Side-chain changes in an antibody Fv modelled against an SCP2 domain

Target, an SCP2 domain-containing protein from Thermotogota: MTAEKIARIIKEHFDEISVGDFSGTFQIIVHGETSEAFSFIFSEGKMEFAKGKIDNPDCTIETDEATFQALLEGTKRPMAAFMTGKLKVTGNLDLALKFGQMLG

Starting Fv: VH: QVQLVQSGAEVKKPGSSVKVSCKASGGKFGLYQISWVRQAPGQGLEWMGGIPLLFDTTNYAQKFQGRVTITADESTSTAYMELSSLRSEDTAVYYCARQKLLRLFFEFWGQGTLVTVSS VL: DIVMTQSPDSLAVSLGERATINCKSSQSLDDDFFGIIRLAWYQQKPGQPPKLLIYWAEKKESGVPDRFSGSGSGTDFTLTISSLQAEDVAVYYCQQSDFYPFTFGQGTKVEIK

Backbone model:
């Protein structure tokens, strides 16, 4: 499983749903053999996805490939991953929580 | 409309294996996973395991460890469940069910496949 | 494994009256990180596969009649049918998907009195 495949799953999910008035810039960093970064930019009812880092994201979500796959599959709880340091969240926590709720 | 169509009923002898198919249509591939849930006659529902359609990773309930194999063929949108070393207590209706990633609830179910294990 | 225990095992209710089904989990299903509860309710009519009614303890699935509602948190959850209809004769199951393996309650049979 590559970090890019994980990011594509998230992108496809957001392409399916209405995000309403939600806005914000999200940096997702996934560690595998290499660390890869993906950006999700929400504005005006739209989501833009790109590979790479963005300047001054509102929120950064950082994890490894195994942890993120386990979260997607439901074999690991988000709180457990956060408490053990496997899922790191920095920046605007309220936006991170809403981002996660829209995922699930 | 999303549909899950399962293979037909089977009668098997103890010690043999059964492979049930579940073909998905009308849905977006890659945003879902397929789980298998069984129901013995007059009894409740029991989750056996599941597979995300994009991943080659499966999760099994410990009760079925070593006896169940769940696979998927992305090109045909078909999932398979194979249960080996069948016993009389494996007589049940076997359902496939599709769930959105992260939510993990079974939004669509196949029609069920009766597997009868008898001598 | 998380044990899901429903009560009652069976329930007879007159048409148009309220039916209440309880479900108790052996561990809390609250997820403080996102504030969501991975608890669902399913309806299974005779000879049919289960159908999803409620997810996240309280959210109605598309096409589910307004008379169905879910509530609860922690370890205690409730499915309510506000005005029982003839087509609601079924077995109802709660299910958790917060802890591997996913588990179901034993079911509650609802009948017309």
């Amino acid at each position: 499983m590559t970090a890019e495949k994980i990011a594509r799953i998230i992108k496809e999910h957001f392409d399916e749903i209405s995000v309403g008035d939600f806005s914000g810039t999200f940096q997702i960093i996934v560690h595998g053999e290499t660390s890869e970064a993906f950006s999700f930019i929400f504005s005006e009812g739209k989501m833009e996805f790109a590979k790479g880092k963005i300047d001054n994201p509102d929120c950064t979500i950082e994890t490894d490939e195994a942890t993120f796959q386990a979260l997607l599959e439901g074999t690991k709880r988000p709180m457990a991953a956060f408490m053990t340091g496997k899922l790191k969240v920095t920046g605007n926590l309220d936006l991170a929580l809403k981002f996660g709720q829209m995922l699930g | 409309q999303v549909q899950l169509v399962q293979s037909g009923a089977e009668v098997k002898k103890p010690g043999s294996s059964v492979k049930v198919s579940c073909k998905a249509s009308g849905g977006k591939f890659g945003l879902y996973q397929i789980s298998w849930v069984r129901q013995a006659p007059g009894q409740g529902l029991e989750w056996m395991g599941g597979i995300p359609l994009l991943f080659d990773t499966t999760n099994y309930a410990q009760k079925f460890q070593g006896r169940v194999t769940i696979t998927a063929d992305e090109s045909t949108s078909t999932a398979y469940m194979e249960l080996s070393s069948l016993r009389s207590e494996d007589t049940a209706v076997y359902y496939c069910a599709r769930q959105k990633l992260l939510r993990l609830f079974f939004e669509f179910w196949g029609q069920g496949t009766l597997v009868t294990v008898s001598s | 494994d998380i044990v899901m225990t429903q009560s009652p095992d069976s329930l007879a209710v007159s048409l148009g009256e309220r039916a209440t089904i309880n479900c108790k989990s052996s561990q809390s299903l609250d997820d403080d990180f996102f504030g969501i509860i991975r608890l669902a309710w399913y309806q299974q009519k005779p000879g049919q596969p289960p159908k999803l009614l409620i997810y996240w303890a309280e959210k109605k699935e598309s096409g589910v009649p307004d008379r169905f509602s879910g509530s609860g948190s922690g370890t205690d959850f409730t499915l309510t049918i506000s005005s029982l209809q003839a087509e609601d004769v079924a077995v109802y199951y709660c299910q958790q998907s917060d802890f591997y393996p996913f588990t179901f309650g034993q079911g509650t049979k609802v009948e017309i009195k």

The site was mostly helical. It took in the target's N-terminal stretch around K5, I9 and E16, the segment from Q69 to F82 with its G74–R77 loop, and the C-terminal residues from L97 to G104. VH mainly faced the N-terminal stretch and Q69–E73, while VL faced the loop and its hydrophobic neighbours, and both reached the C-terminus. Binder residues are marked VH or VL and numbered sequentially along each chain; unmarked residues are the target's. All structures and effects here were predicted, and none was checked by experiment.

1. VL D30S made the modelled interaction weaker than in the starting design, which served as the current lead. The aspartate, in CDR-L1, had a backbone hydrogen bond to R77. Serine keeps the same backbone, and the variant could not be placed reliably on the target, so the contacts left the loss unexplained.

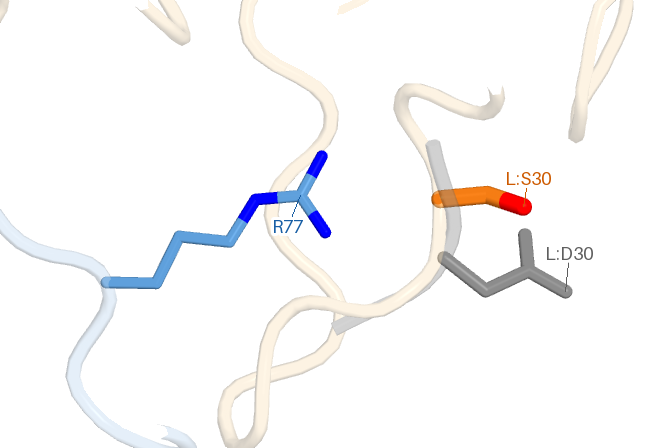
VL D30S near target R77, with the old side chain in gray, the new one in orange and target residues in blue. In every panel, a dashed line is a polar contact in that particular model; the description keeps to bonds found in a majority of the models.

2. VH F55Y was computed to be unfavorable. This CDR-H2 phenylalanine had rested against M1, Q69 and E73, and no dependable binding geometry emerged with tyrosine. The added hydroxyl may have lacked room or a hydrogen-bonding partner where the ring met the target.

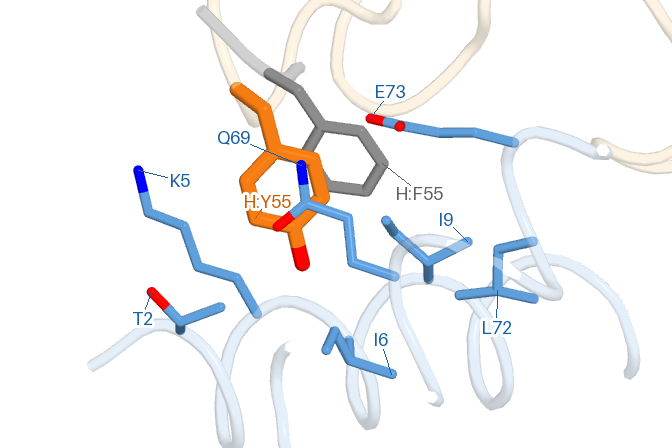
VH F55Y among target T2, K5, I6, I9, Q69, L72 and E73.

3. With VL D98Q, the modelled interaction weakened. The CDR-L3 aspartate had lain against R77 and formed a salt bridge with it, whereas the glutamine variant's position on the target was uncertain. A neutral, polar amide plausibly gave up the charge pairing without offering anything in return.

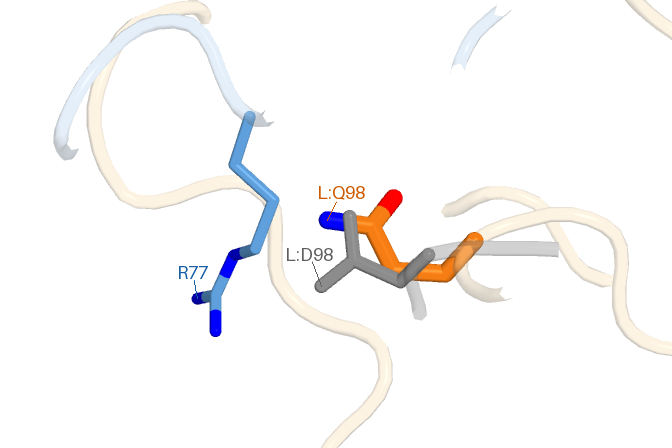
VL D98Q beside target R77.

4. VH L54I strengthened the modelled interaction, and this variant became the current lead. The CDR-H2 leucine had packed against K5 and I9, with a backbone hydrogen bond to K5. Isoleucine kept that bond and the I9 contact. Elsewhere, VH N59 gained a hydrogen bond to E73, VH L102 reached G104 and VL F102 met G74, while VL F33 left P78. The β-branched side chain may have seated the Fv a little differently, since the gains lay away from the change itself.

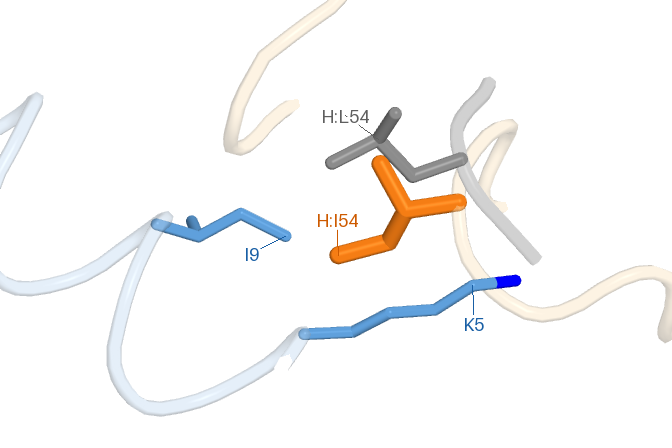
VH L54I with target K5 and I9.

5. VL Y100S left the modelled interaction essentially unchanged and was not kept. The CDR-L3 tyrosine had packed on T75; serine instead made a main-chain hydrogen bond with G74. VL F99 took up contact with T75, and VH L102 traded G104 for I9 and H13. The ring appeared dispensable, perhaps because its neighbour could cover the same surface.

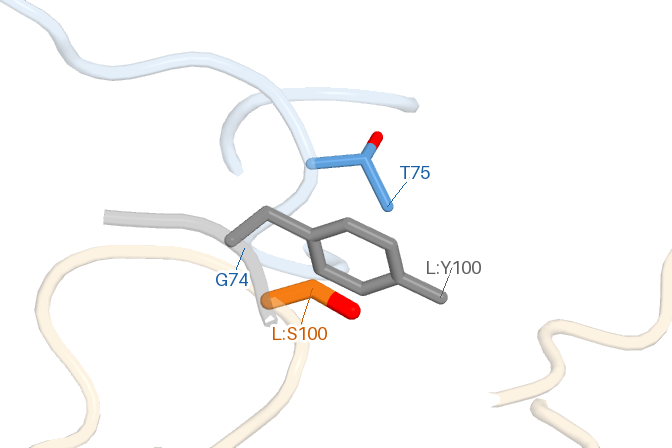
VL Y100S next to target G74 and T75.

6. VH K100H, VL F34L and VL F99I together were computed to be strongly unfavorable. VH K100 had only grazed H13, and VL F99 had leaned on R77. VL F34 had packed against P78, L97 and G100 and made a backbone hydrogen bond to Q101. The variant yielded no trustworthy complex. Removing two aromatic rings could have cost considerable packing, but the loss could not be assigned to any one change.

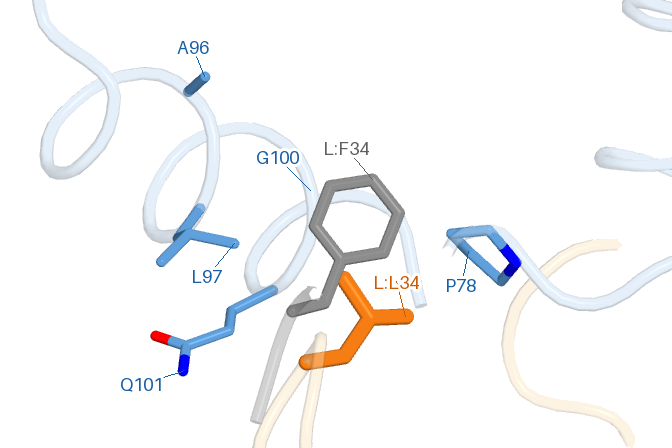
VL F34L with target P78, A96, L97, G100 and Q101.

7. Combining VH L102G, VL F33L and VL D98F had little net effect on the modelled interaction, so the current lead stood. In CDR-H3, glycine kept the main-chain hydrogen bond with L72 but lost leucine's packing on L72, L103 and G104. VL L33 held M79 and F82 and added P78, but no longer reached L87 or V89. VL F98 replaced the R77 salt bridge with packing and a backbone hydrogen bond, while VL D30 lost its bond to R77. New hydrogen bonds from VH Y32 to E16 and from VH R103 to the M102 backbone may have helped offset the losses.

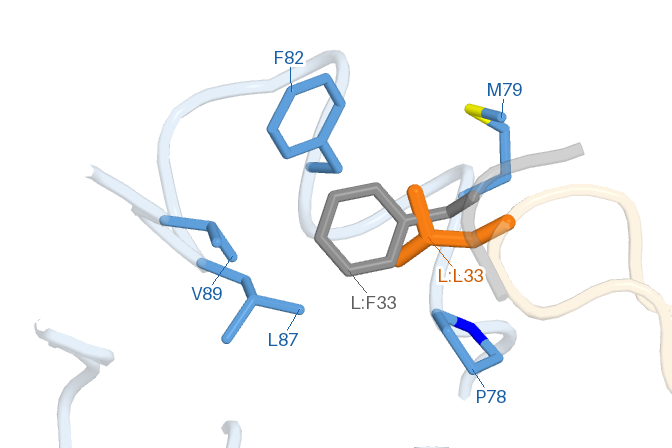
VL F33L with target P78, M79, F82, L87 and V89.

8. VL F33L alone gave a weaker modelled interaction. The CDR-L1 phenylalanine had spanned M79, F82, L87 and V89, whereas leucine touched only P78 and F82. VL Y100 gained a hydrogen bond to the E73 backbone, but the three contacts that had arrived with VH L54I disappeared. On its own, the smaller side chain seemed to cover this hydrophobic patch less well.

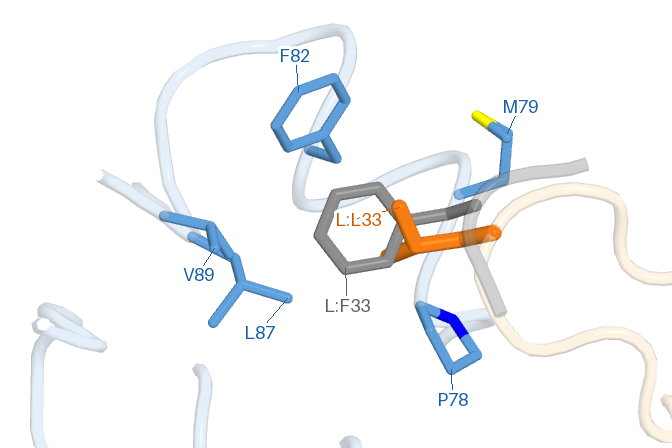
VL F33L with target P78, M79, F82, L87 and V89.

9. VL F99I was computed to be unfavorable. Phenylalanine had packed against R77, which isoleucine scarcely reached. VL F33 regained P78 and VL Y100 bonded to the E73 backbone, but the contacts from VH N59 to E73 and from VL F102 to G74 were lost. A flat ring probably suited the long arginine side chain better than a short, branched group did.

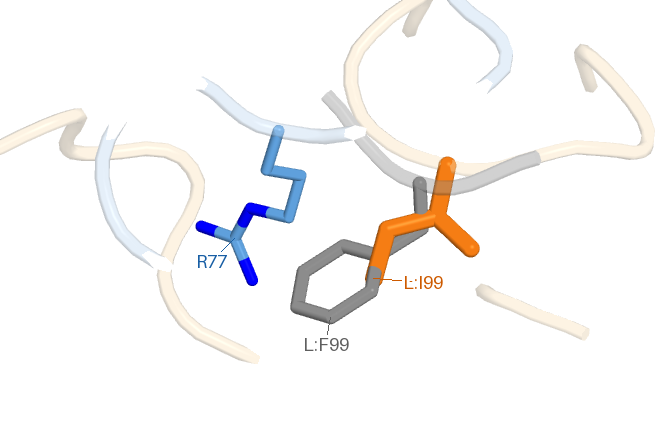
VL F99I beside target R77.

10. The modelled interaction became much weaker with VL F34Y, VL G35Y and VL W56M. VL F34 had lain against P78, L97 and G100, VL G35 had been at the edge of contact with L97 and Q101, and VL W56 in CDR-L2 had covered Q101 and G104. No convincing placement remained. Crowding by two tyrosines and loss of the broad tryptophan surface were both possible causes, and this variant did not separate them.

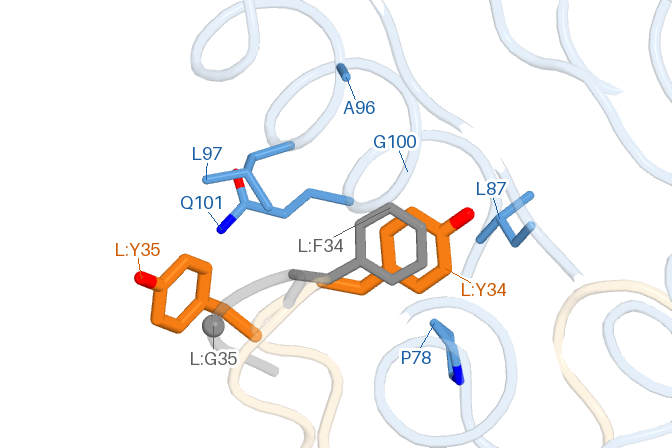
VL F34Y and VL G35Y with target P78, L87, A96, L97, G100 and Q101.

11. VL R38V was computed to be highly unfavorable. The arginine had only brushed P78, yet with valine the complex could not be modelled with confidence. So slight a contact did not explain the result. The arginine may have supported the shape of the aspartate-rich CDR-L1 or balanced its charge.

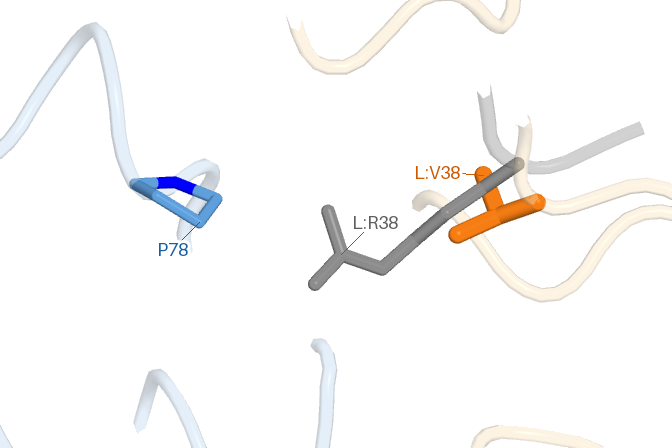
VL R38V near target P78.

12. VL D32H weakened the modelled interaction. Both aspartate and histidine made only marginal contact with M79. VL W56 gained a hydrogen bond to the G104 backbone, but the contacts gained with VH L54I were again lost. The effect was probably indirect, acting through the conformation of CDR-L1 or the seating of the Fv.

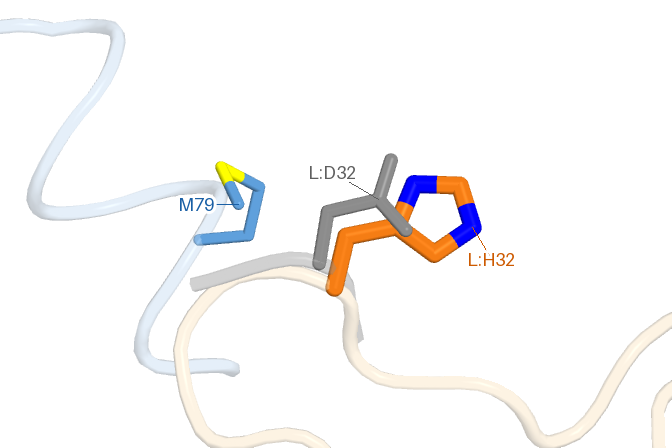
VL D32H near target M79.

13. VL D31E, VL F33L and VL G35L together made the modelled interaction stronger, and all three were carried into the current lead. VL E31 had no consistent target contact, where aspartate had touched P78. VL L33 packed on P78, M79 and F82, giving up L87 and V89, and VL L35 packed on L97, which glycine had hardly touched. VH F55 gained K5 and VL W56 bonded to the G104 backbone, while VL D30 lost its bond to R77. Since VL F33L alone had been unfavorable, the benefit presumably depended on its companions. The added hydrophobic contact with L97 was a plausible contributor, though it was never isolated.

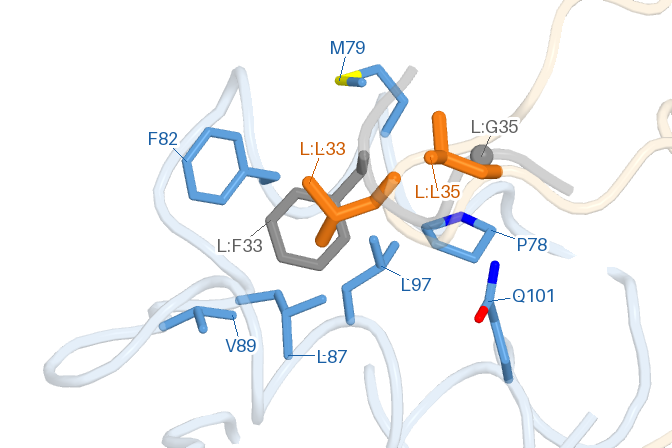
VL F33L and VL G35L with target P78, M79, F82, L87, V89, L97 and Q101.

14. VL F99I, made in this new background, was computed to be unfavorable. The packing on R77 vanished, and isoleucine merely skimmed G74. VL D98 packed on R77, VL D32 met M79 and VL Y100 bonded to the E73 backbone, but VH L101 left E73 and VL W56 lost its bond to G104. Agreement across two backgrounds supported a preference for the ring here.

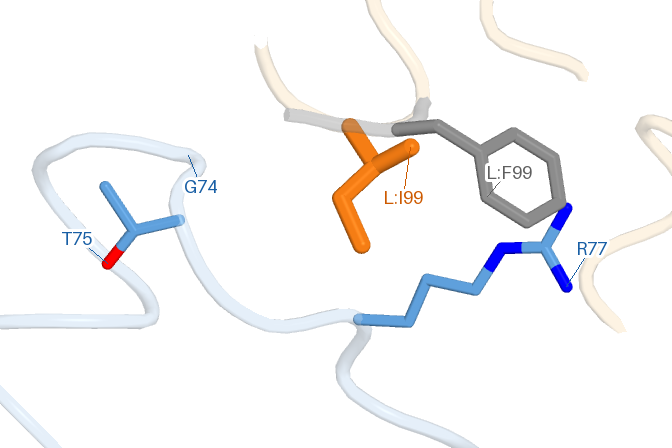
VL F99I with target G74, T75 and R77.

15. VL D98L produced a stronger modelled interaction and was kept. The salt bridge to R77 gave way to packing against the same residue. VH K28, VH L101 and VH L102 gained contacts with E12, H13 and L71, respectively, while VH I54 lost its backbone bond to K5 and VH F55 left K5 and I9. Negative charge therefore appeared unnecessary here. Leucine may have covered the aliphatic part of R77 in a way that polar glutamine could not, although those two changes were made in different backgrounds.

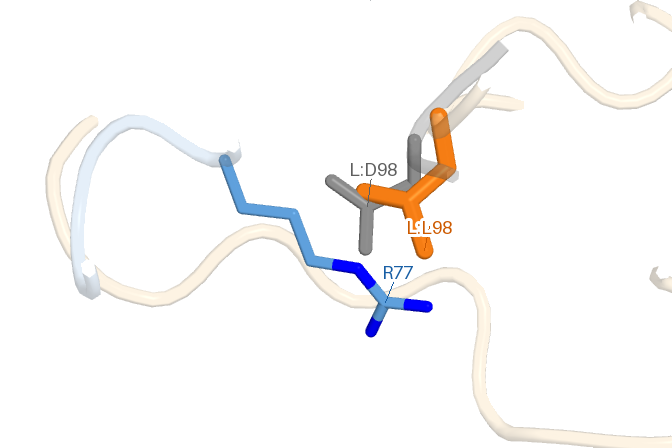
VL D98L beside target R77.

The best design overall came from variant 15 and carried VH L54I with VL D31E, F33L, G35L and D98L. Its modelled interaction was much stronger than that of the start, though confidence in the predicted interface was only moderate.

Final Fv: VH: QVQLVQSGAEVKKPGSSVKVSCKASGGKFGLYQISWVRQAPGQGLEWMGGIPLIFDTTNYAQKFQGRVTITADESTSTAYMELSSLRSEDTAVYYCARQKLLRLFFEFWGQGTLVTVSS VL: DIVMTQSPDSLAVSLGERATINCKSSQSLDEDLFLIIRLAWYQQKPGQPPKLLIYWAEKKESGVPDRFSGSGSGTDFTLTISSLQAEDVAVYYCQQSLFYPFTFGQGTKVEIK

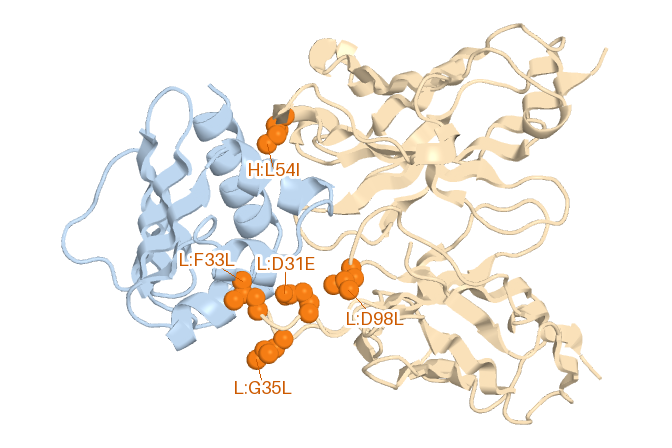
The final complex, with the target in pale blue, the binder in pale orange and side chains that differ from the start as orange spheres.

For this target, the predictions favored hydrophobic coverage bordered by polar contacts. On the VH side, they preferred isoleucine at VH 54 against K5, I6 and I9, and phenylalanine at VH 55 near I6, Q69 and L72. VH L101 and VH L102 also packed around L72, although the latter could be replaced in one combination. Salt bridges from VH K100 to E16 and from VH E74 to R8 bordered this surface in the final model, but their contributions were not isolated.

At R77, the predictions favored nonpolar packing, with leucine at VL 98 and an aromatic ring at VL 99, while VL 100 tolerated a small polar residue. The surface formed by P78, M79, F82 and L97 suited hydrophobic residues at VL 33–35, with leucine at VL 33 favored only alongside VL E31 and VL L35. VL F34 and VL W56 looked worth retaining, though both were changed only in combinations. The predictions argued against tyrosine at VH 55, glutamine at VL 98, isoleucine at VL 99 and serine at VL 30. They also disfavored VL D32H and especially VL R38V, showing that a residue with little direct contact could still matter.